Researcher: Which surface of the target does this binder cover?

Modeller: The target is a DUF952 domain-containing protein from the Terrabacteria group, and the covered surface has three parts. One is a run of residues, V90, V91, E92 and I93, mostly greasy but with an acid in it. Beside it lies a charged patch of K2, D60, R63 and D88, with L87 next to it. The third is a helix offering W12, T16 and A17. The binder is a nanobody, numbered sequentially along its chain. Both the structures and the binding effects discussed here are computed; plausible as they are, nothing has been measured.

Target sequence: MKILHICAKDDWQQATARGEYLADSLENEGFIHCSRSEQVEKVANSFYVGLPGLVLLHIDADRLTAEVKWEAADGDEFPHIYGPINLDAVVEIEEFEPGEDGLFKYPS

Starting nanobody sequence: QVQLQESGGGLVQAGGSLRLSCAVSGIPSSSYVVYWYRQAPGKQRELVAIIFRNGLISYADSAKGRFTISRDNTKNTVYLQMDNLKPEDTAVYYCNAIHNSRDYWGQGTQVTVSS

Predicted starting complex, target first:
């Protein structure tokens, strides 16, 4: 099962240096925010409008050492990772940039 | 059966270069992500470099600027070019391929950098 995480390219580079991926939300909220592919465009345009230098991490949830919980938000369910992401759970990455209008597109 | 074979290790003087190869068989070219790791005696295994299926690349800090990962799809082989080698690069180097959520490991190739 694949889930997606939006992060800054620089944060991914720090994760490769450290040996695991940590998001600020892990400290502040207790989990890392993730999405299904069909949820990503709305999340990006709700929270990341106009921000360049992002990547999408493609995560194989079955390879995660941390627990994944599917939790209700905004009339939908979203995957949350309750712990660091082990790097060998990240099986693809892609650059994720806004258009000229600052909005993201992610066809599913 | 999926097999990974590392080669290209050896003894080299500091400042020298080596090119490691990870020959992959039993899975289609470009259908897997490859991690290079290294492990020195008495130390934990550490990441060196990643090449993803779409060709994007990530490096550990220890590798940036000195090492280059690449893939030749016609030979189903992933390379790690190591330049300006230092004694602290001495380790057994392993390639790890992930395909359909399964890990495949090579046996490792020894790199020894003398001063």
């Amino acid at each position: 099962m694949k889930i997606l995480h939006i992060c800054a390219k620089d944060d991914w580079q720090q994760a490769t240096a450290r040996g695991e991926y940590l998001a600020d939300s892990l400290e502040n909220e207790g989990f890392i925010h993730c999405s299904r592919s069909e949820q990503v465009e709305k999340v990006a345009n709700s929270f990341y409008v106009g921000l360049p230098g992002l990547v999408l991490l493609h995560i194989d949830a079955d390879r995660l050492t941390a627990e994944v919980k599917w939790e209700a938000a905004d009339g939908d369910e979203f995957p949350h990772i309750y712990g660091p992401i082990n790097l060998d759970a990240v099986v693809e990455i892609e650059e994720f940039e806004p258009g000229e209008d600052g909005l993201f597109k992610y066809p599913s | 059966q999926v097999q990974l074979q590392e080669s290209g290790g050896g003894l080299v003087q500091a400042g020298g270069s080596l090119r490691l190869s990870c020959a992959v068989s039993g899975i289609p070219s470009s259908s897997y992500v490859v991690y290079w790791y290294r492990q020195a005696p008495g130390k934990q295994r550490e990441l060196v470099a990643i090449i993803f299926r779409n060709g994007l690349i990530s490096y550990a800090d220890s590798a940036k600027g000195r090492f280059t990962i690449s893939r030749d799809n016609t030979k189903n082989t992933v390379y790690l070019q190591m330049d300006n080698l230092k004694p602290e690069d001495t380790a057994v180097y392993y390639c790890n391929a992930i395909h359909n959520s399964r890990d495949y490991w090579g046996q490792g190739t020894q790199v020894t950098v003398s001063s």

Researcher: How does that starting sequence sit on the target?

Modeller: In the model, CDR2 does much of the work. F52 lies against W12 and the target's 90-93 run, R53 forms a salt bridge with E92, and the N54 side chain hydrogen-bonds to the backbone of I93. In CDR1, the Y35 side chain hydrogen-bonds to the backbone of L87 and V90. In CDR3, D103 pairs with R63 and S101 hydrogen-bonds to D60. This is the first parent sequence.

Researcher: First candidate: I98->Y, in CDR3. The isoleucine only packs against the target's R63. Does the substitution weaken or strengthen binding?

Modeller: It strengthens it, by a large predicted margin, so Y98 joins the parent sequence. The tyrosine hydrogen-bonds to D60 and packs on D60, R63 and V91. Nearby, the binder's Y37 gains a hydrogen bond to D88, while F52 gives up W12. The likely reason is that tyrosine offers both a ring and a hydroxyl to a patch that is partly charged, where isoleucine offers only grease.

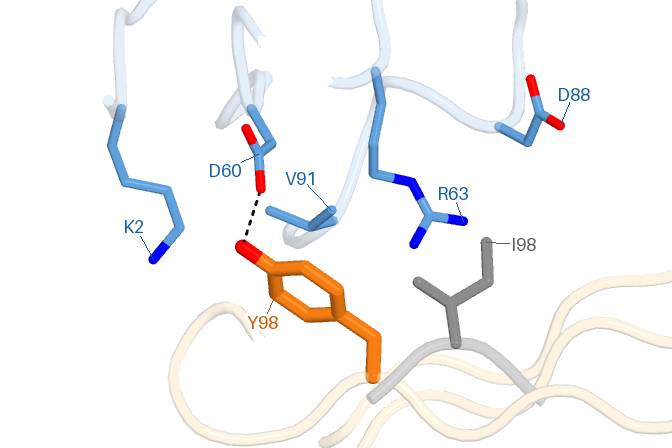
Close-up of I98->Y, with the old side chain in gray, the new one in orange and the target's K2, D60, R63, D88 and V91 in blue. In every panel, a dashed line is a polar contact in that particular model; some don't hold up in repeat predictions, and the text doesn't count them.

Researcher: Next is F52->Y in CDR2. That phenylalanine now packs on the target's V90, V91, E92 and I93. Could the substitution weaken the interaction?

Modeller: Yes, it likely weakens it, and by a lot, so F52 stays. The model finds no placement for Y52 that it trusts. The only chemical change is an added hydroxyl, which apparently does not settle in this context. The contacts do not say why.

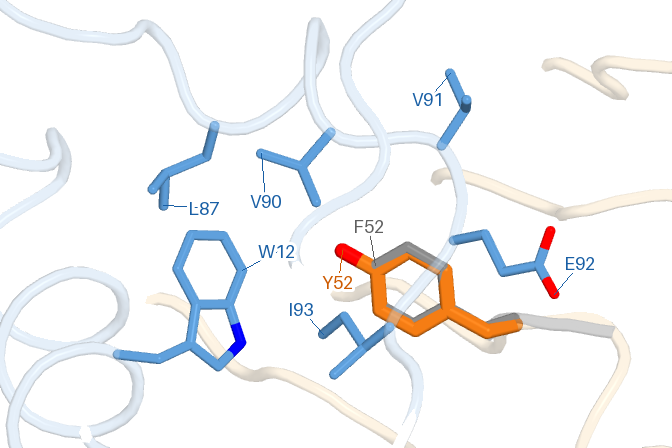
Close-up of F52->Y beside the target's W12, L87, V90, V91, E92 and I93.

Researcher: Back to CDR3 with Y98->L. The tyrosine holds D60 by a hydrogen bond and packs on D60, R63 and V91 of the target. Does leucine favour or disfavour binding?

Modeller: It disfavours binding, with a large predicted drop, and the parent sequence is unchanged. L98 has no reliable position in the model. Leucine has neither a ring nor a polar group, so it cannot replace the hydrogen bond to D60, which probably accounts for much of the loss.

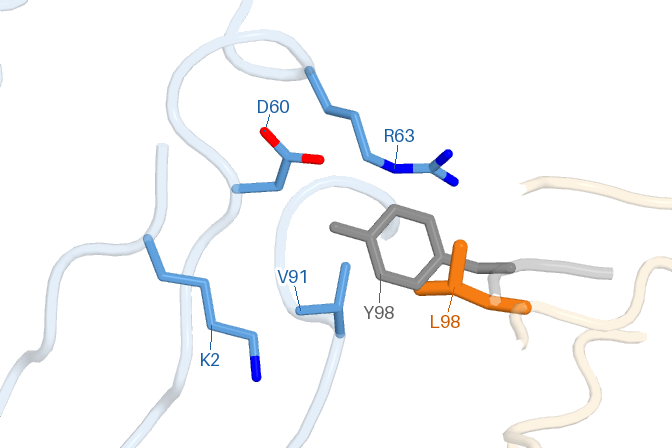
Close-up of Y98->L with the target's K2, D60, R63 and V91.

Researcher: D103->Q, also in CDR3. The aspartate forms a salt bridge with the target's R63. Gain, loss or no change?

Modeller: Loss, and a large one by prediction; D103 is kept. The glutamine's position cannot be modelled with confidence. Glutamine is polar but carries no charge, so it cannot form a salt bridge with R63. That is the simplest explanation.

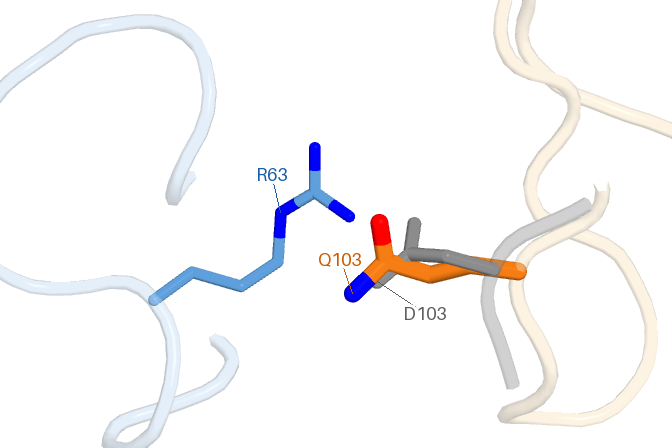
Close-up of D103->Q facing the target's R63.

Researcher: Now a double candidate in CDR2, I50->V + F52->Y. I50 just grazes the target's L87, and F52 covers the 90-93 run. Would this variant bind weaker than the parent sequence, or stronger?

Modeller: Weaker, most likely, and far weaker. Neither new side chain is placed reliably, and the parent sequence stands. F52->Y alone already gave a large predicted loss in this same background, so it may explain the result by itself. What the smaller valine at 50 contributes cannot be told from this pair.

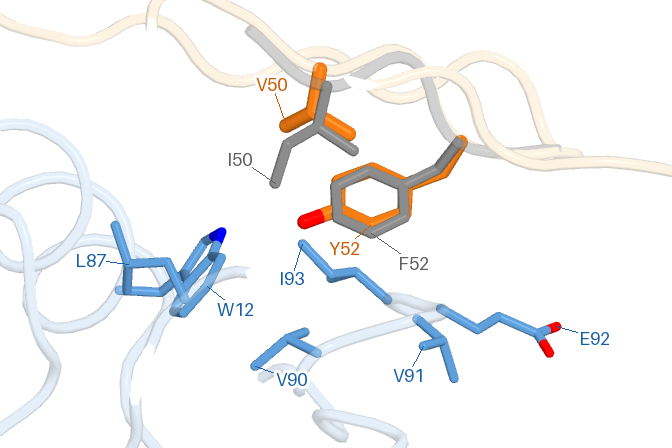
Close-up of I50->V and F52->Y near the target's W12, L87, V90, V91, E92 and I93.

Researcher: Another CDR2 pair, F52->L + R53->H. F52 packs along the target's 90-93 run, and R53 pairs with E92. What happens to binding if we go with it?

Modeller: Binding gets much weaker, according to the prediction, so both original residues remain. The model cannot settle either replacement. Leucine loses the aromatic ring, and histidine is shorter than arginine and mostly uncharged, a poorer partner for E92. Either change could hurt, and this candidate does not separate them.

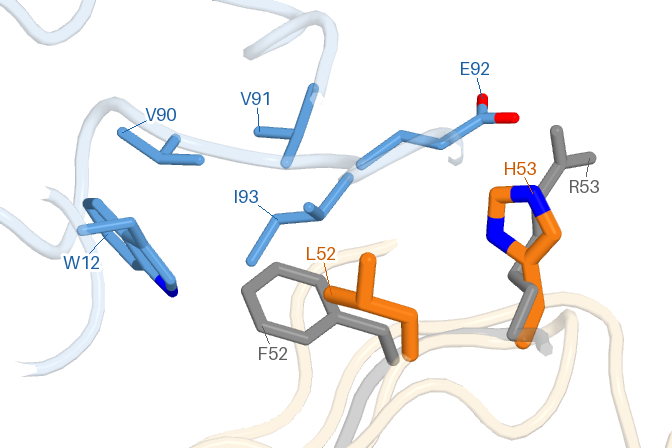
Close-up of F52->L and R53->H with the target's W12, V90, V91, E92 and I93.

Researcher: Then R53->S + Y98->E, one change in CDR2 and one in CDR3. R53 holds the target's E92, while Y98 hydrogen-bonds to D60 and packs on D60, R63 and V91. Does the pair weaken or strengthen binding?

Modeller: It weakens it, with another large predicted loss, and the parent sequence carries on. Neither S53 nor E98 has a dependable position. Serine cannot form a salt bridge with E92, and glutamate brings a negative charge towards the acidic D60. Both are plausible faults, and their shares are unknown.

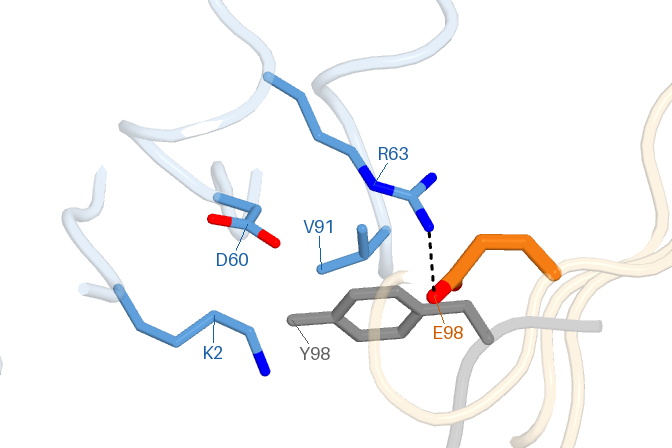
Close-up of the Y98->E change, with the target's K2, D60, R63 and V91.

Researcher: Over to CDR1 with Y35->M. The Y35 side chain packs on the target's R63 and D88 and hydrogen-bonds to the backbone of V90. Could methionine weaken the interaction?

Modeller: Yes, it likely weakens it severely, so Y35 stays. M35 still packs on D88, but the contact with R63 and the hydrogen bond to V90 are gone. Methionine is flexible and has no ring, which probably makes it a poor cover for R63.

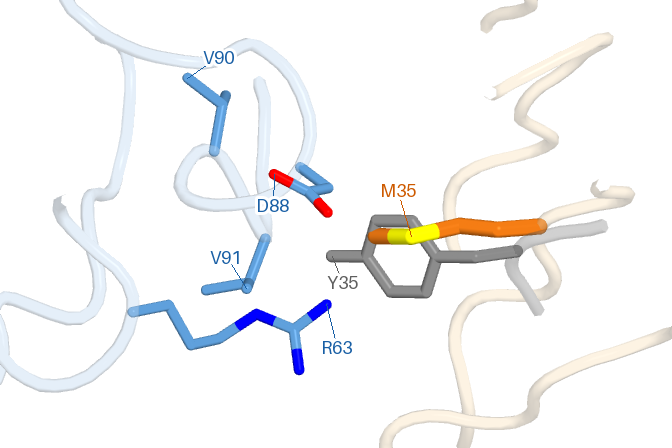
Close-up of Y35->M among the target's R63, D88, V90 and V91.

Researcher: I50->F on its own, in CDR2. The isoleucine makes only slight contact with the target's L87. Does the larger side chain favour or disfavour binding?

Modeller: It disfavours binding, strongly so by prediction, and I50 remains. The model offers no trustworthy placement for F50. The likeliest trouble is size: a bulky ring is being added where the old side chain was only brushing the target.

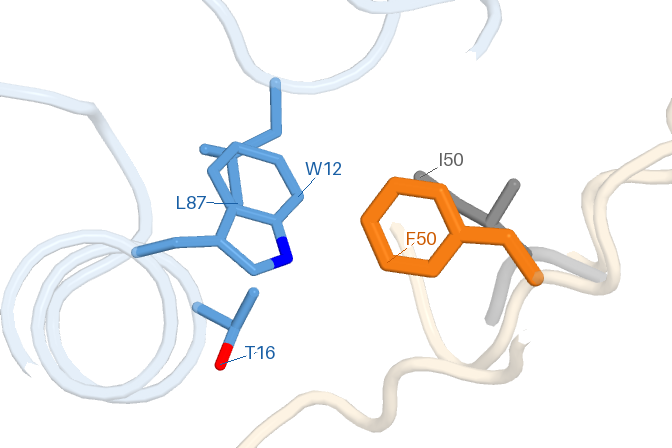
Close-up of I50->F near the target's W12, T16 and L87.

Researcher: S101->R in CDR3. In the current parent sequence the serine has only a glancing contact with the target's K2. Gain, loss or no change?

Modeller: Loss, and the computed drop is large, so S101 is retained. R101 is not placed with confidence. Arginine is long and positively charged, and K2 is positive too, so crowding and like-charge repulsion are both reasonable suspects.

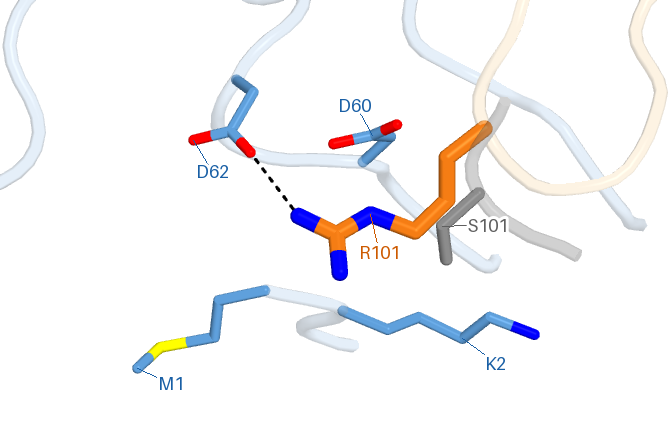
Close-up of S101->R with the target's M1, K2, D60 and D62.

Researcher: Position 35 again, this time Y35->H. The tyrosine still packs on the target's R63 and D88 and bonds to the backbone of V90. Would this variant bind weaker or stronger than the parent sequence?

Modeller: Weaker, most likely, and by a wide margin; Y35 holds its place. The histidine has no confident position. It does keep an aromatic ring, but a smaller and more polar one, which may cover R63 and D88 less well.

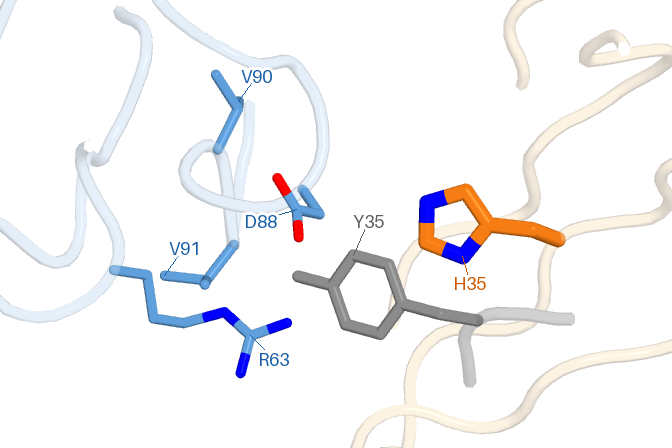
Close-up of Y35->H beside the target's R63, D88, V90 and V91.

Researcher: Now Y35->F + F52->Y, which moves a hydroxyl from CDR1 to CDR2. Y35 makes the contacts just described, and F52 packs on the target's V90, V91, E92 and I93. What happens to binding if we go with both?

Modeller: It improves, a plain predicted gain, and both substitutions enter the parent sequence. F35 still packs on R63 and D88. Y52 keeps the packing of F52, and its side chain now hydrogen-bonds to the backbone of V90, the bond that Y35 used to make. The binder's Y37 also gains a hydrogen bond to R63, while S58 loses one to W12. F52->Y did badly beside Y35, so its effect seems to depend on residue 35. Y35->F has not been tried alone, so the credit belongs to the pair.

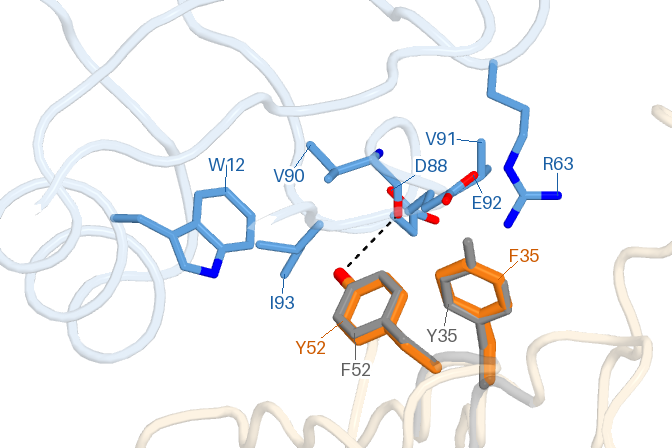
Close-up of Y35->F and F52->Y with the target's W12, R63, D88, V90, V91, E92 and I93.

Researcher: L56->I in CDR2. The leucine packs on the target's I93. Does the swap weaken or strengthen binding?

Modeller: Neither; it's predicted to hold steady, and L56 stays in the parent sequence. I56 packs on I93 just as the leucine did. The two side chains are equally greasy and the same size, so a near tie is unsurprising.

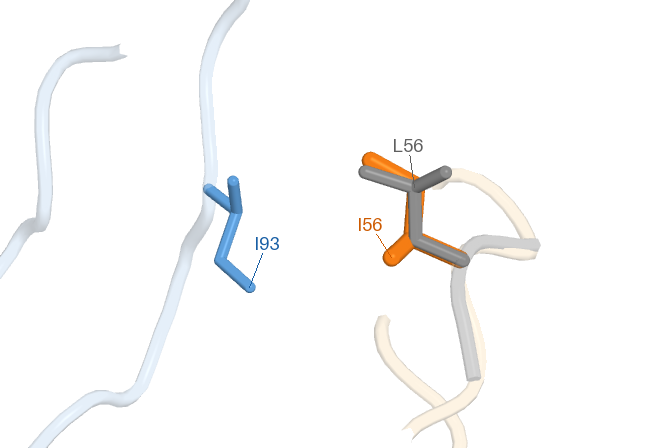
Close-up of L56->I against the target's I93.

Researcher: Y52->L + R53->W, again in CDR2. Y52 packs on the target's 90-93 run and bonds to the backbone of V90, and R53 pairs with E92. Could this weaken the interaction?

Modeller: Yes, it likely weakens it greatly, so Y52 and R53 are kept. L52 reaches only I93, and W53 packs on E92 without a salt bridge. The neighbouring N54 also loses its hydrogen bond to the backbone of I93. Leucine cannot hydrogen-bond and tryptophan has no charge to offer E92, but the two effects come together and cannot be divided.

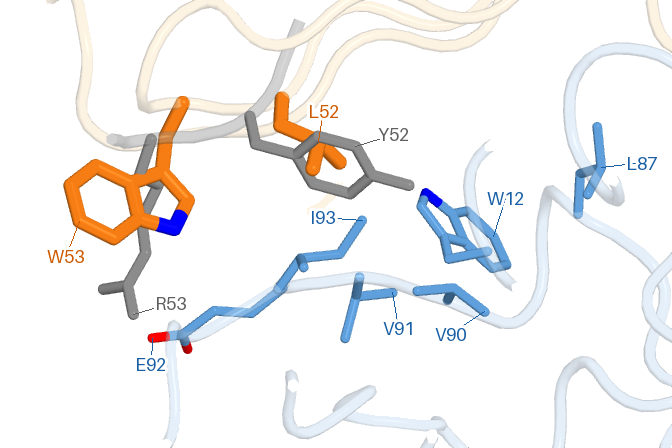
Close-up of Y52->L and R53->W near the target's W12, L87, V90, V91, E92 and I93.

Researcher: F35->W in CDR1. The phenylalanine packs on the target's R63 and D88. Does the bigger ring system favour or disfavour binding?

Modeller: It disfavours binding, with a large predicted loss, and F35 stays. W35 packs on D88 and V91 but no longer on R63. The binder's Y37 also loses its hydrogen bonds to R63 and D88. Tryptophan is probably too large here and disturbs its neighbours.

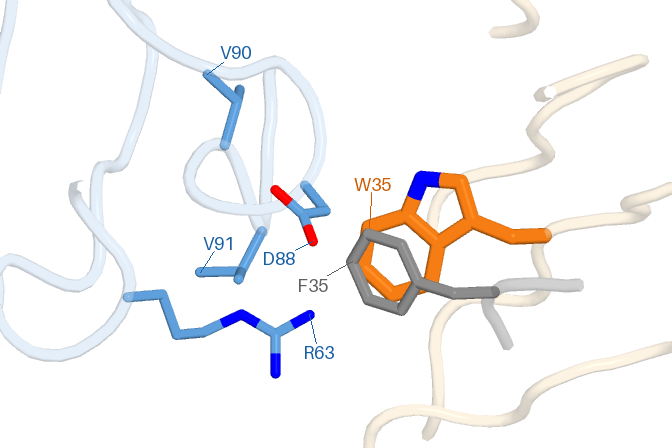
Close-up of F35->W with the target's R63, D88, V90 and V91.

Researcher: S58->T, in CDR2. The serine packs on the target's T16. Gain, loss or no change?

Modeller: Gain, a plain one by prediction, and T58 joins the parent sequence. The listed contact is the same, T58 on T16, so the contacts do not really explain the improvement. Threonine's extra methyl may fill a little more space there.

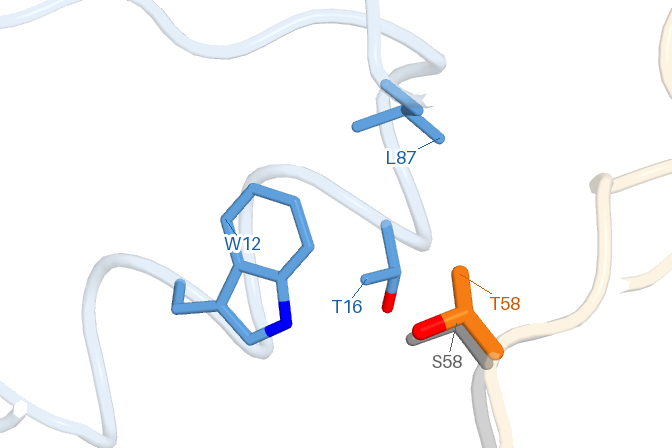
Close-up of S58->T beside the target's W12, T16 and L87.

Researcher: V33->F + Y98->L, one in CDR1 and one in CDR3. V33 just brushes the target's V91. Y98 now packs on K2, D60, R63 and V91 and hydrogen-bonds to D60. Would this variant bind weaker or stronger than the parent sequence?

Modeller: Weaker, most likely, and far weaker, so neither substitution is kept. Neither new side chain is confidently placed. Y98->L alone gave a large predicted loss in an earlier parent sequence, again removing the hydrogen-bonding group near D60. Whether F33 adds to the harm is unknown.

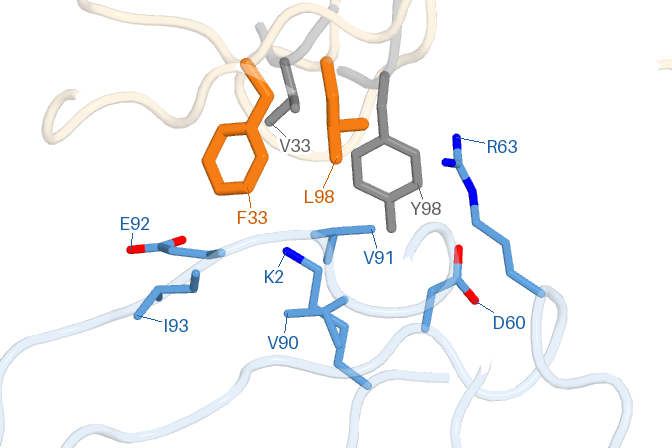
Close-up of V33->F and Y98->L with the target's K2, D60, R63, V90, V91, E92 and I93.

Researcher: And Y59->R + Y98->N. Y59 in CDR2 scarcely meets the target's T16, while Y98 has the broad contacts just listed. What happens to binding if we go with this pair?

Modeller: Nothing really; it's predicted to be roughly unchanged, and the parent sequence stays as it is. R59 still scarcely meets T16. N98 keeps a hydrogen bond to D60 and packs on V91, but drops K2 and R63. Asparagine's polar group may preserve the key part of tyrosine's role, though R59 could be compensating for a loss.

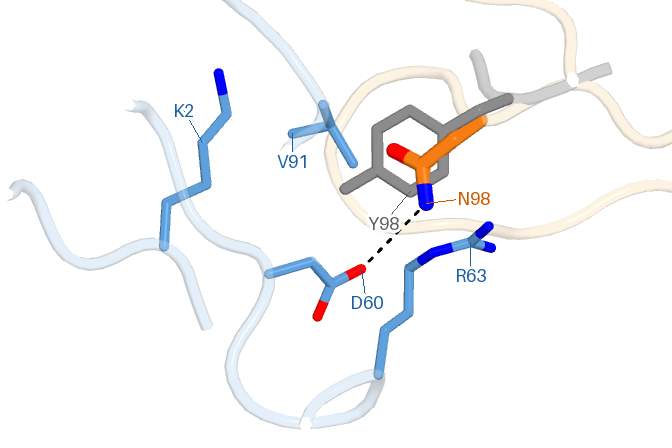
Close-up of the Y98->N change near the target's K2, D60, R63 and V91.

Researcher: So which sequence comes out best overall?

Modeller: The parent sequence with T58, which carries I98->Y, Y35->F, F52->Y and S58->T. It is predicted to bind far better than the starting sequence, and its modelled interface is confident.

Final nanobody sequence: QVQLQESGGGLVQAGGSLRLSCAVSGIPSSSYVVFWYRQAPGKQRELVAIIYRNGLITYADSAKGRFTISRDNTKNTVYLQMDNLKPEDTAVYYCNAYHNSRDYWGQGTQVTVSS

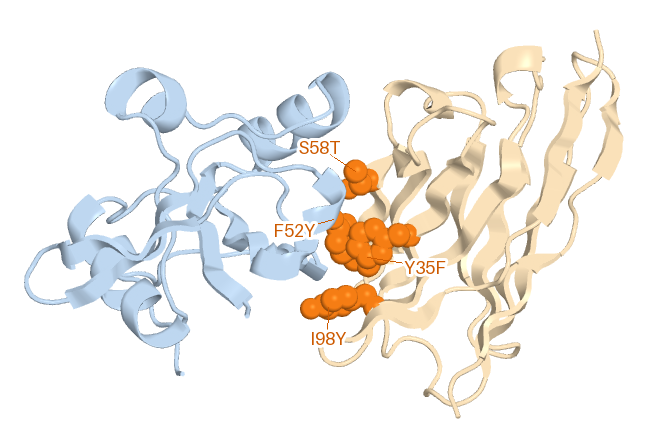
The whole final complex, with the target in pale blue, the binder in pale orange and the side chains that differ from the start as orange spheres.

Researcher: What does this target want from a binder, then?

Modeller: Around the target's D60 and R63, the predictions favor a tyrosine at binder position 98, able to pack and to hydrogen-bond to D60. Asparagine is tolerated alongside Y59->R. Leucine is disfavored, and glutamate looks risky, though it was tried only with R53->S. Position 103 should keep its aspartate to pair with R63, since neutral glutamine does poorly.

Position 35 wants an aromatic of the right size and character. Phenylalanine works with Y52, whereas methionine, histidine and tryptophan all fail. Position 52 suits tyrosine when 35 is phenylalanine, but not when 35 is tyrosine. Leucine at 52 appears only in failing pairs.

Arginine at 53 matches the target's E92. Serine, histidine and tryptophan there all go with large losses, though always beside a second substitution. N54 and Y37 make useful-looking hydrogen bonds but have not been varied themselves.

At the edges, 56 accepts leucine or isoleucine against I93, and 58 prefers threonine to serine near T16. Avoid bulk at 50, and avoid a long positive side chain at 101, close to K2. In short, the predictions favor matching each charge, keeping well-sized rings over R63 and the 90-93 run, and judging 35 and 52 together.